# Designing a minibinder for a CptIN family toxin

The target is a CptIN family toxin from a type III toxin-antitoxin system of Mycoplasma anserisalpingitidis, and the sequence used may cover just one domain. The binder has 64 residues, folded into three helices and a tail.

Target: MKVKEGYCYHIKDEFFIKFDSQNLLINKEDNGYRPHFYAIRDFENNEILWMIPISSRIKKYKKIMNDKFSKFNRCNTIVIGEFAHRQRAFLIQNAFPIKETYIDHIHVI

Starting binder: MKSSKQIAKIIGKFLYKIAKNGSSKDTKKAKAFLKLGKKAAKEGDPKLYNEYKSIFKNTEFDID

Predicted starting complex, target first:
């Protein structure tokens, strides 16, 4: 499967086993279900994807955005947007790069 | 509310600005961590990946 930009994907469990044994790279959701990630291809390395965690916890992340606005007069690391006809928080602050080979499947609506 | 295309544009702009134009004290550090993360992912080195951290969590950047 060829990964397209602007879609969300699930990442193979083997990635997290190999690279994130202590959950240092991602912001985990509380439900224990496989998280999904918004994919952006790296402009320099065609094999590298930047994975952006997506959260439905809008109230939580709007609060964090407000705190950042208060402290820094800006928030460029969290974006509220629409995905699958629902409001989502796109967590640029937690972005991490992977090889495209670790993509498991596209997140269906 | 922003569309998927607008979101991709915003994220791409952020990563590009930090990776190419990060020259201030704070953005220079972020640039170094983005570079480290890409190297770790490309080499498949979990020890190097443990050095990569999401440094943006408690900070912000002027990318304009």
């Amino acid at each position: 499967m060829k990964v397209k930009e602007g879609y969300c994907y699930h990442i193979k469990d083997e990635f997290f086993i190999k690279f994130d044994s202590q959950n240092l790279l991602i912001n985990k959701e509380d439900n224990g279900y496989r998280p999904h990630f918004y994919a952006i291809r790296d402009f320099e390395n065609n094999e590298i994807l930047w994975m952006i965690p997506i959260s439905s916890r809008i109230k939580k992340y709007k609060k964090i955005m407000n705190d950042k606005f208060s402290k820094f007069n800006r928030c460029n690391t969290i974006v509220i947007g629409e995905f699958a006809h629902r409001q989502r928080a796109f967590l640029i602050q937690n972005a991490f790069p992977i090889k495209e080979t670790y993509i498991d499947h596209i997140h269906v609506i | 509310m922003k569309s998927s295309k607008q979101i991709a544009k915003i994220i791409g702009k952020f990563l590009y600005k930090i990776a190419k134009n990060g020259s201030s004290k704070d953005t220079k550090k972020a640039k170094a961590f983005l570079k480290l993360g890409k190297k770790a992912a490309k080499e498949g080195d979990p020890k190097l990946y443990n050095e990569y951290k999401s440094i943006f969590k408690n900070t912000e950047f002027d990318i304009d």

The site spans strands, loops and helices. Binder helix 1 lies along target V79, F90, I92 and F43, and helix 2 crosses W50 and the acidic D42 and E44. Helix 3 meets target F15, F19 and P97, while the tail runs past K68 and R74 to T77.

All structures and outcomes here are computed, with predicted interfaces ranked by a score and nothing confirmed by experiment. Each trial mutates the running best, initially the starting binder, and is compared with it.

## 1. Positions 41 and 50

Changing A to L at position 41 and N to K at position 50 is predicted to impair binding. On helix 2, A41 touches target P97 and I98, and leucine also reaches F19 and I48. On helix 3, N50 only grazes target F19, whereas lysine lies against D20. Binder K2 and K42 lose backbone hydrogen bonds, but neither mutation can be singled out as the cause. The pair is dropped.

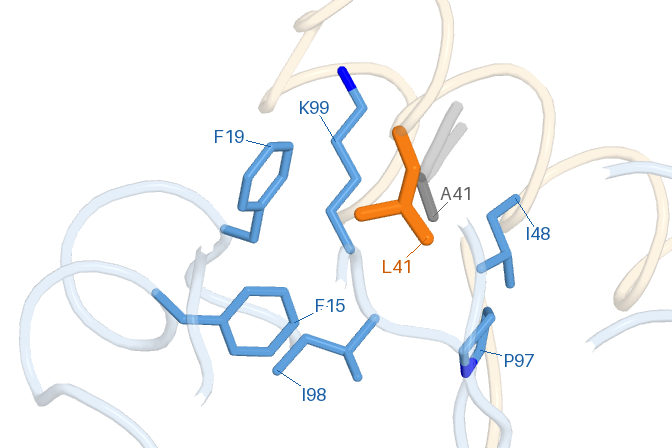
A to L at position 41 near target F19, I48, P97 and I98, with the old side chain gray, the new one orange and target residues blue. The close-ups each come from a single predicted structure, whose polar contacts are dashed; some don't hold up in repeat predictions, and the text doesn't count them.

## 2. Positions 41 and 62

With A to L at position 41 and D to E at position 62, the design is expected to be a much weaker binder. Leucine again extends into the hydrophobic patch. In the tail, D62 forms a salt bridge with target R74, while the longer glutamate touches R74 without one. That loss may contribute, though it is not tested alone. The starting binder stays.

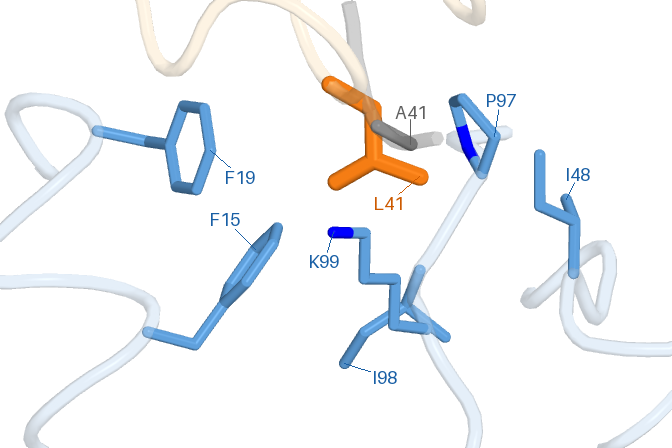
A to L at position 41, with target F19, I48, P97, I98 and K99.

## 3. Position 53

Mutating K to L at position 53 leaves the score about level. This helix 3 lysine has no steady partner, whereas leucine rests against target N23 and L24. Nearby, binder S54 loses its hydrogen bonds to the backbone of target Q93 and N94, which may offset the gain. The mutation is not kept.

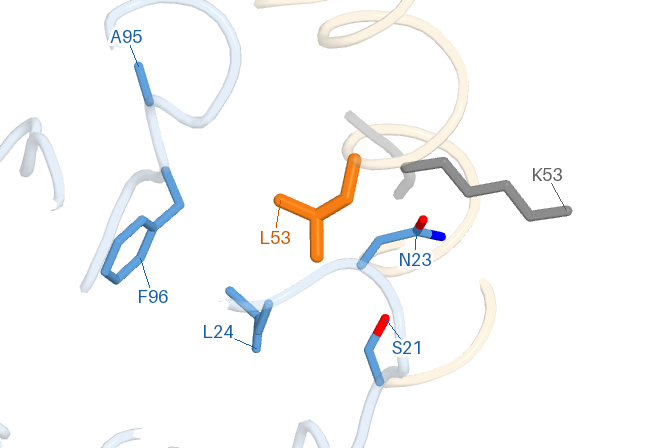
K to L at position 53, beside target N23 and L24.

## 4. Position 41

The design with A to Q at position 41 is inferior by the score. Glutamine keeps target I98, reaches F19 and hydrogen-bonds to the K99 backbone, but gives up P97. Binder K42 also loses its bond to K99. An amide is plausibly a poor match for this largely nonpolar patch, and alanine stays.

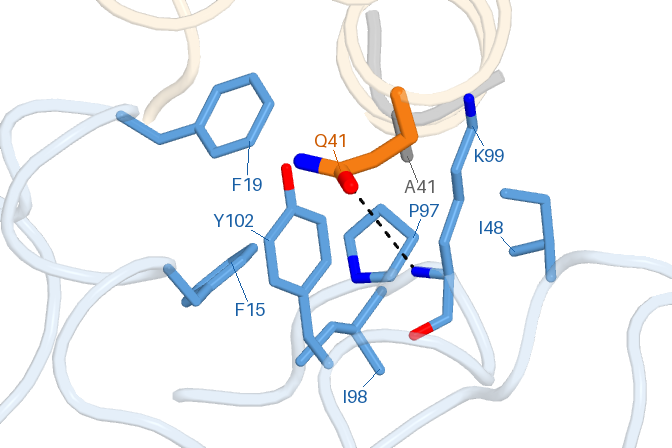
A to Q at position 41, among target F19, P97, I98 and K99.

## 5. Positions 38 and 56

Together, K to D at position 38 and F to L at position 56 are predicted to impair binding severely. The model cannot place this binder reliably, so only the old contacts are informative. K38, on helix 2, lies against target W50 and forms salt bridges with D42 and E44, which aspartate would probably repel. F56, on helix 3, covers target T77 and Q93, and leucine offers less surface. Either could matter, and both are discarded.

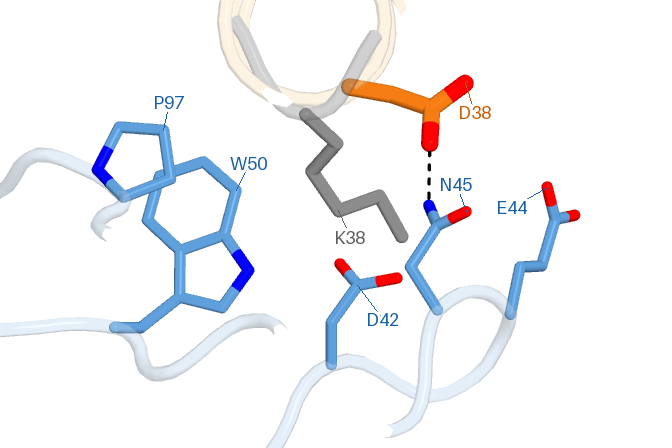
K to D at position 38, with target D42, E44 and W50.

## 6. Position 52

Replacing Y with F at position 52 makes little difference to predicted binding. This helix 3 ring still meets target F96 and P97, but loses L25 and the hydrogen bond to the A95 backbone. The hydroxyl therefore seems dispensable. The running best keeps its tyrosine.

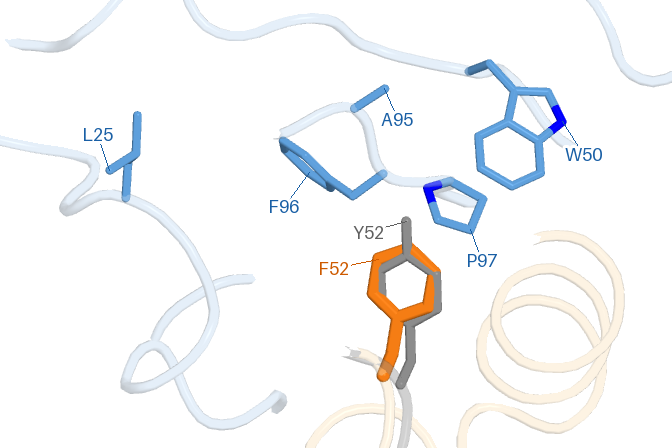
Y to F at position 52, near target L25, A95, F96 and P97.

## 7. Positions 15 and 41

A far weaker binder is expected from L to Y at position 15 with A to E at position 41. No trustworthy pose emerges. L15, on helix 1, originally touches target W50, where tyrosine might be too bulky. Glutamate would bring a charge to the nonpolar surface of target P97 and I98. These possibilities cannot be separated, and neither mutation is retained.

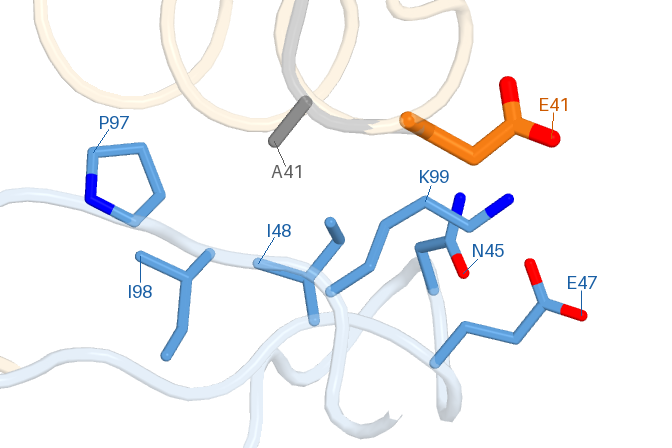
A to E at position 41, with target E47, I48, P97 and I98.

## 8. Positions 41 and 53

Combining A to L at position 41 with K to L at position 53 is predicted to improve binding. L41 adds target F19, I48 and K99 to alanine's P97 and I98, and L53 gives a previously unengaged position contact with N23 and L24. Since L53 alone is neutral, L41 appears to contribute, at least alongside it, probably by burying more hydrophobic surface. Its earlier setbacks may thus reflect the accompanying mutations. This design becomes the running best.

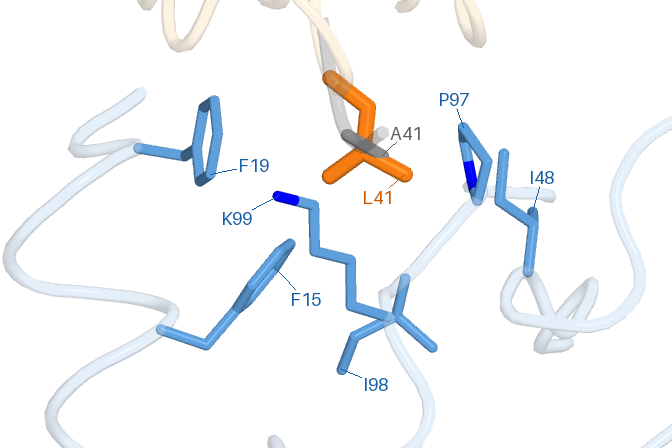
A to L at position 41, surrounded by target F19, I48, P97, I98 and K99.

## 9. Positions 2 and 19

Introducing K to E at position 2 and A to E at position 19 gives a design inferior by the score. In the opening loop, K2 shares a backbone hydrogen bond with target E82, which glutamate merely brushes. On helix 1, E19 touches target F43 more fully than alanine does, but sits close to D42 and E44. Both new acids neighbor target acids, so repulsion is a reasonable inference. Neither is kept.

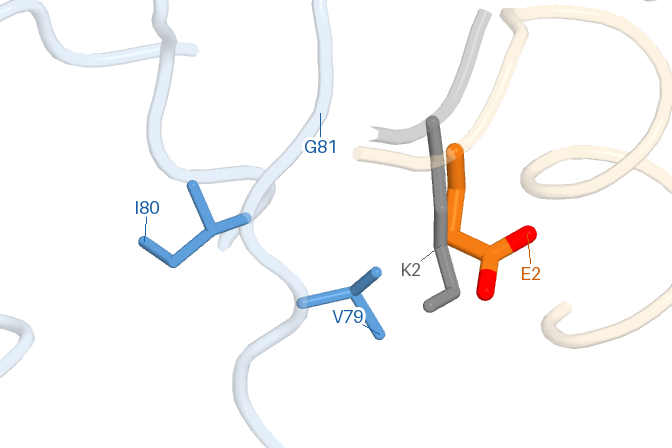
K to E at position 2, next to target V79, I80 and G81.

## 10. Positions 46 and 53

The mutations P to Y at position 46 and L to Y at position 53 are expected to yield a weaker binder. On helix 3, Y46 adds target K18 to proline's F19 contact. Y53 keeps target N23 and L24, reaches F96, and hydrogen-bonds to the N94 and A95 backbone. However, binder I7 loses target G81, and binder I11 loses F37 and F90. The larger rings may shift the binder at the expense of helix 1. The running best stands.

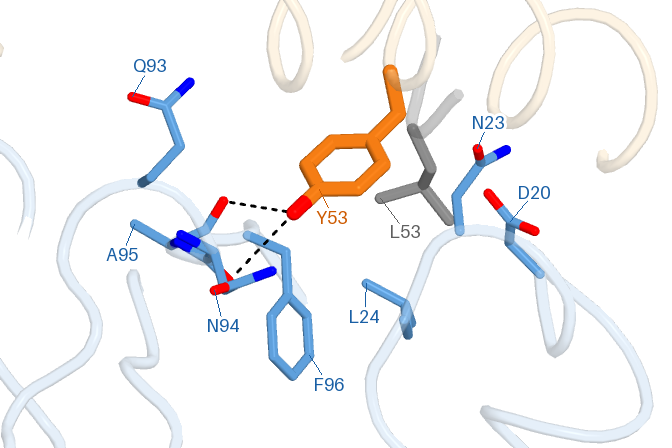
L to Y at position 53, with the old binder laid onto the new pose, near target N23, L24, N94, A95 and F96.

## 11. Position 41

With L to Y at position 41, the score is essentially unchanged. Tyrosine retains all of leucine's partners, adds target F15 and Y102, and hydrogen-bonds to the K99 backbone. The patch apparently has room for a ring, though the contacts do not explain why the additions bring no gain. Leucine remains.

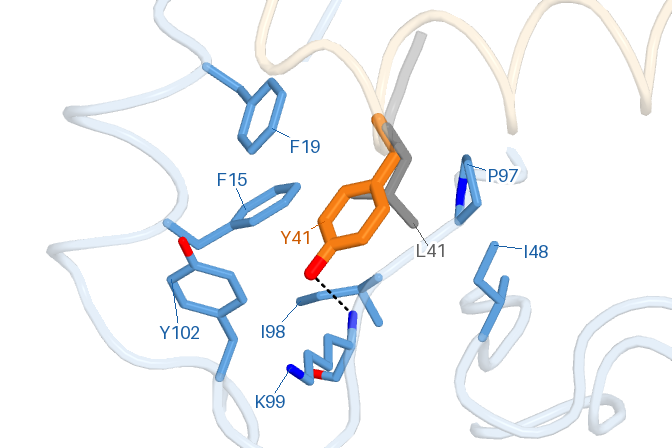
L to Y at position 41, among target F15, F19, I48, P97, K99 and Y102.

## 12. Positions 34 and 49

Changing L to F at position 34 and Y to F at position 49 produces a design superior by the score. On helix 2, F34 keeps leucine's contact with target W50, now ring against ring. On helix 3, F49 stays among target F15, F19, L24, F96 and P97, without tyrosine's hydrogen bond to the P97 backbone. Binder N50 trades a bond to target S21 for bonds to the Q22 and N23 backbone. Nonpolar rings plausibly suit both places, but the credit cannot be divided. Both mutations enter the running best.

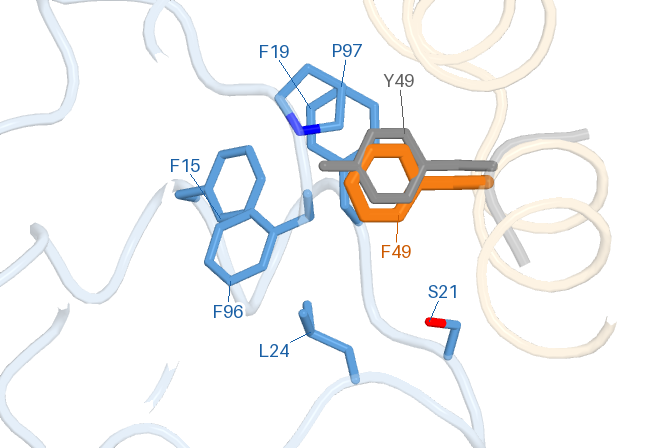
Y to F at position 49, within target F15, F19, L24, F96 and P97.

## 13. Position 42

Predicted binding holds roughly steady after K to L at position 42. This helix 2 lysine has no stable contact in the running best, and leucine picks up target I48. That surface, already touched by binder K38 and L41, may have little more to offer. Lysine stays.

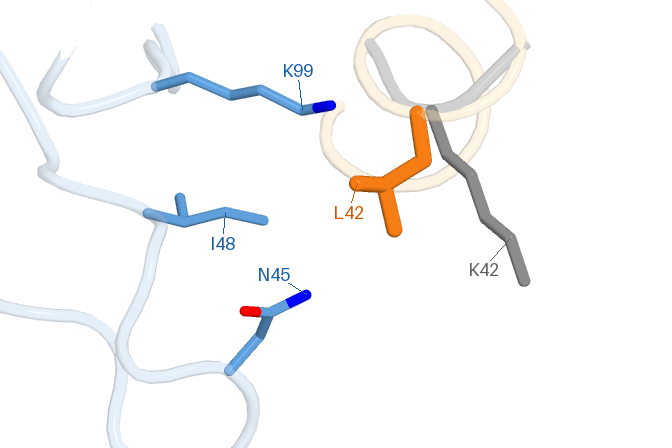
K to L at position 42, near target N45, I48 and K99.

## 14. Positions 50 and 54

Making N to K at position 50 and S to K at position 54 is predicted to impair binding. N50 hydrogen-bonds to target N23 and to the Q22 and N23 backbone, whereas lysine only leans on S21. Position 54, on helix 3, skims target N23 with either side chain. Binder K57 also loses its bond to N23, so disruption of this polar network is a likely cause. The pair is rejected.

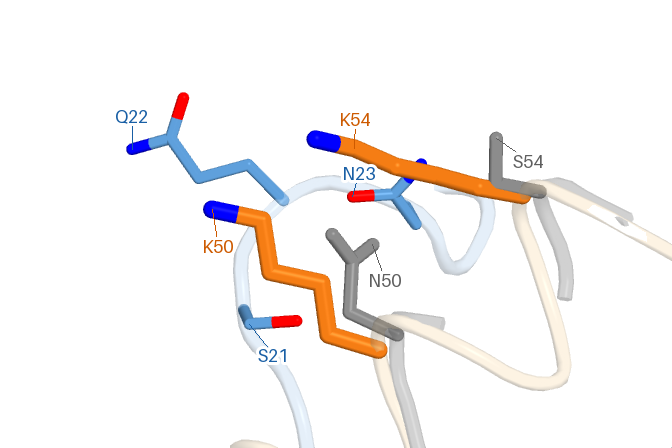
N to K at position 50 and S to K at position 54, beside target S21, Q22 and N23.

## 15. Positions 50 and 57

N to K at position 50 with K to N at position 57 is markedly inferior by the score. K50 bonds to target Q22 but loses asparagine's bonds to N23. Near the end of helix 3, K57 links target N23, K68 and Q93, while N57 holds only the Q93 backbone. Binder F49 also loses target L24 and F96, suggesting that the helix is less well seated. Neither mutation carries forward.

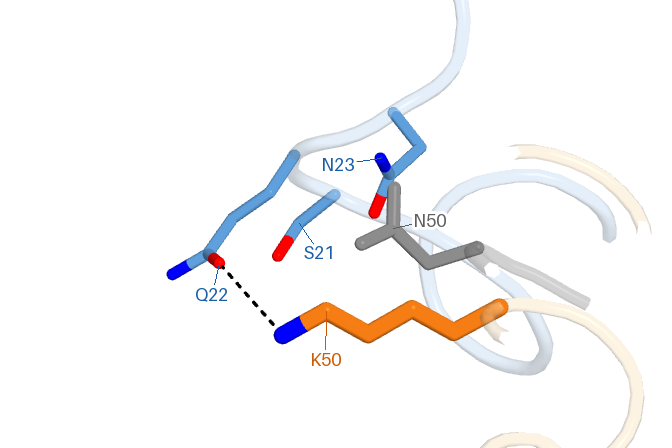
N to K at position 50, facing target S21, Q22 and N23.

## 16. Positions 2 and 63

The design with K to N at position 2 and I to V at position 63 is expected to bind about as well as the running best. N2 preserves the backbone bond to target E82 and adds a bond to the I80 backbone. In the tail, valine touches target N76 just as isoleucine does. Both ends seem to tolerate these mutations, which are not adopted.

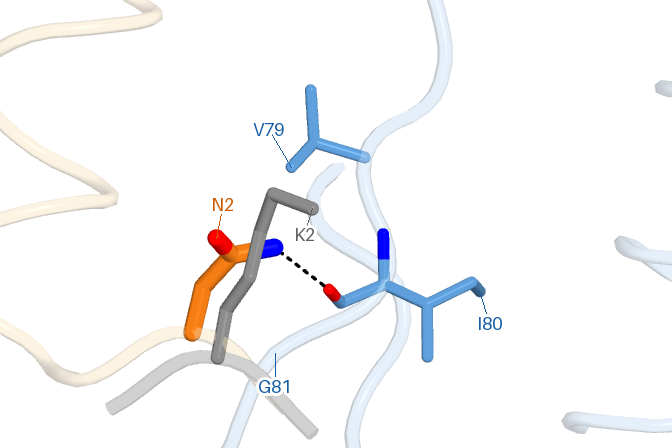
K to N at position 2, alongside target V79, I80 and G81.

## 17. Position 7

Shortening I to V at position 7 is expected to give a stronger binder. Both side chains, on helix 1, meet target V79, G81 and F90, and elsewhere binder Y52 loses target F96. These contacts do not explain the gain, although the smaller side chain may fit more comfortably against the strands. Valine joins the running best.

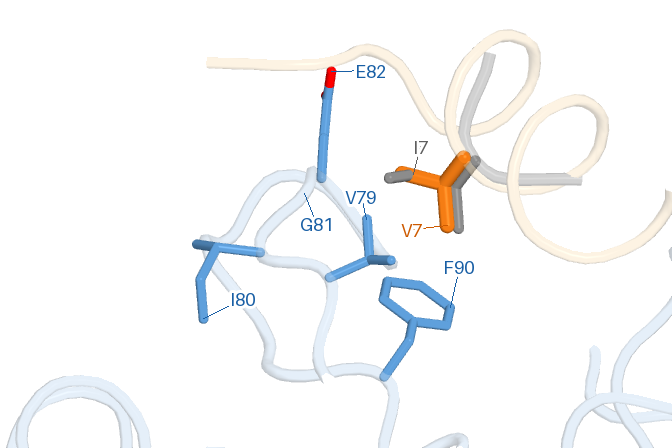
I to V at position 7, against target V79, G81 and F90.

## 18. Positions 16 and 50

Pairing Y to F at position 16 with N to K at position 50 is predicted to impair binding sharply. On helix 1, Y16 rests on target I40 and F43, but phenylalanine makes no lasting contact. K50 touches target N23 without asparagine's hydrogen bonds, and binder K57 loses its bonds to N23 and Q93. Either weakened region could be responsible, and both mutations are dropped.

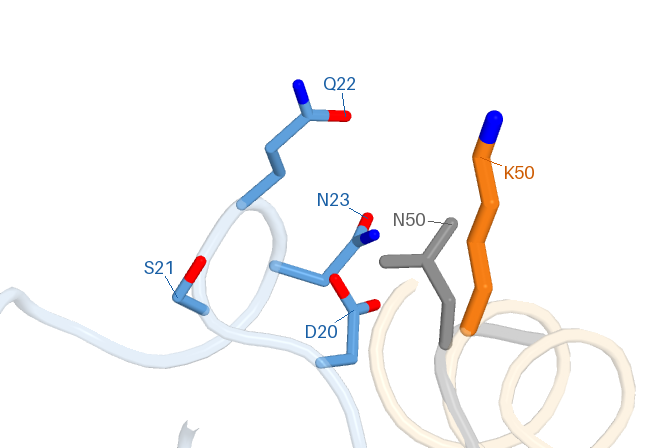
N to K at position 50, near target D20, S21, Q22 and N23.

## What the target wants from a binder

The best design overall comes from trial 17 and is far superior to the start by the score, with a confidently predicted interface. It carries I to V at position 7, L to F at position 34, A to L at position 41, Y to F at position 49 and K to L at position 53.

Final binder: MKSSKQVAKIIGKFLYKIAKNGSSKDTKKAKAFFKLGKKALKEGDPKLFNEYLSIFKNTEFDID

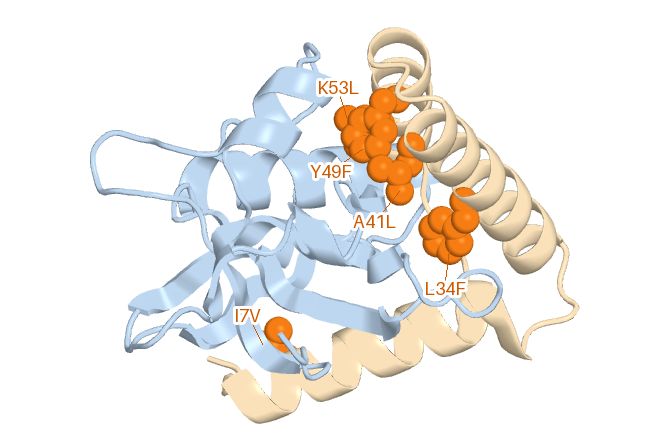
The whole final complex, with the target pale blue, the binder pale orange and side chains that differ from the start as orange spheres.

The predictions favor hydrophobic side chains at the heart of the interface: leucine or tyrosine at binder position 41 against target F19, I48 and P97, with F49 in the neighboring aromatic patch, L53 on target L24 and F34 on target W50. Along helix 1, valine is preferred to isoleucine at position 7, while I11, F14, L15 and Y16 cover further target surface.

Around this core, the predictions favor keeping binder K38 opposite target D42 and E44, and N50 and K57 bonded to target N23. In the tail, E60 pairs with target K68 and bonds to N76 and T77, though it is never varied, and D62 sits beside target R74.

The predictions disfavor glutamine at position 41 and, on evidence from paired mutations only, lysine at position 50 and acids at positions 2, 19, 38 and 41. They also caution against adding bulk merely to gain contacts, since tyrosines at positions 46 and 53 together touch more of the target yet score lower.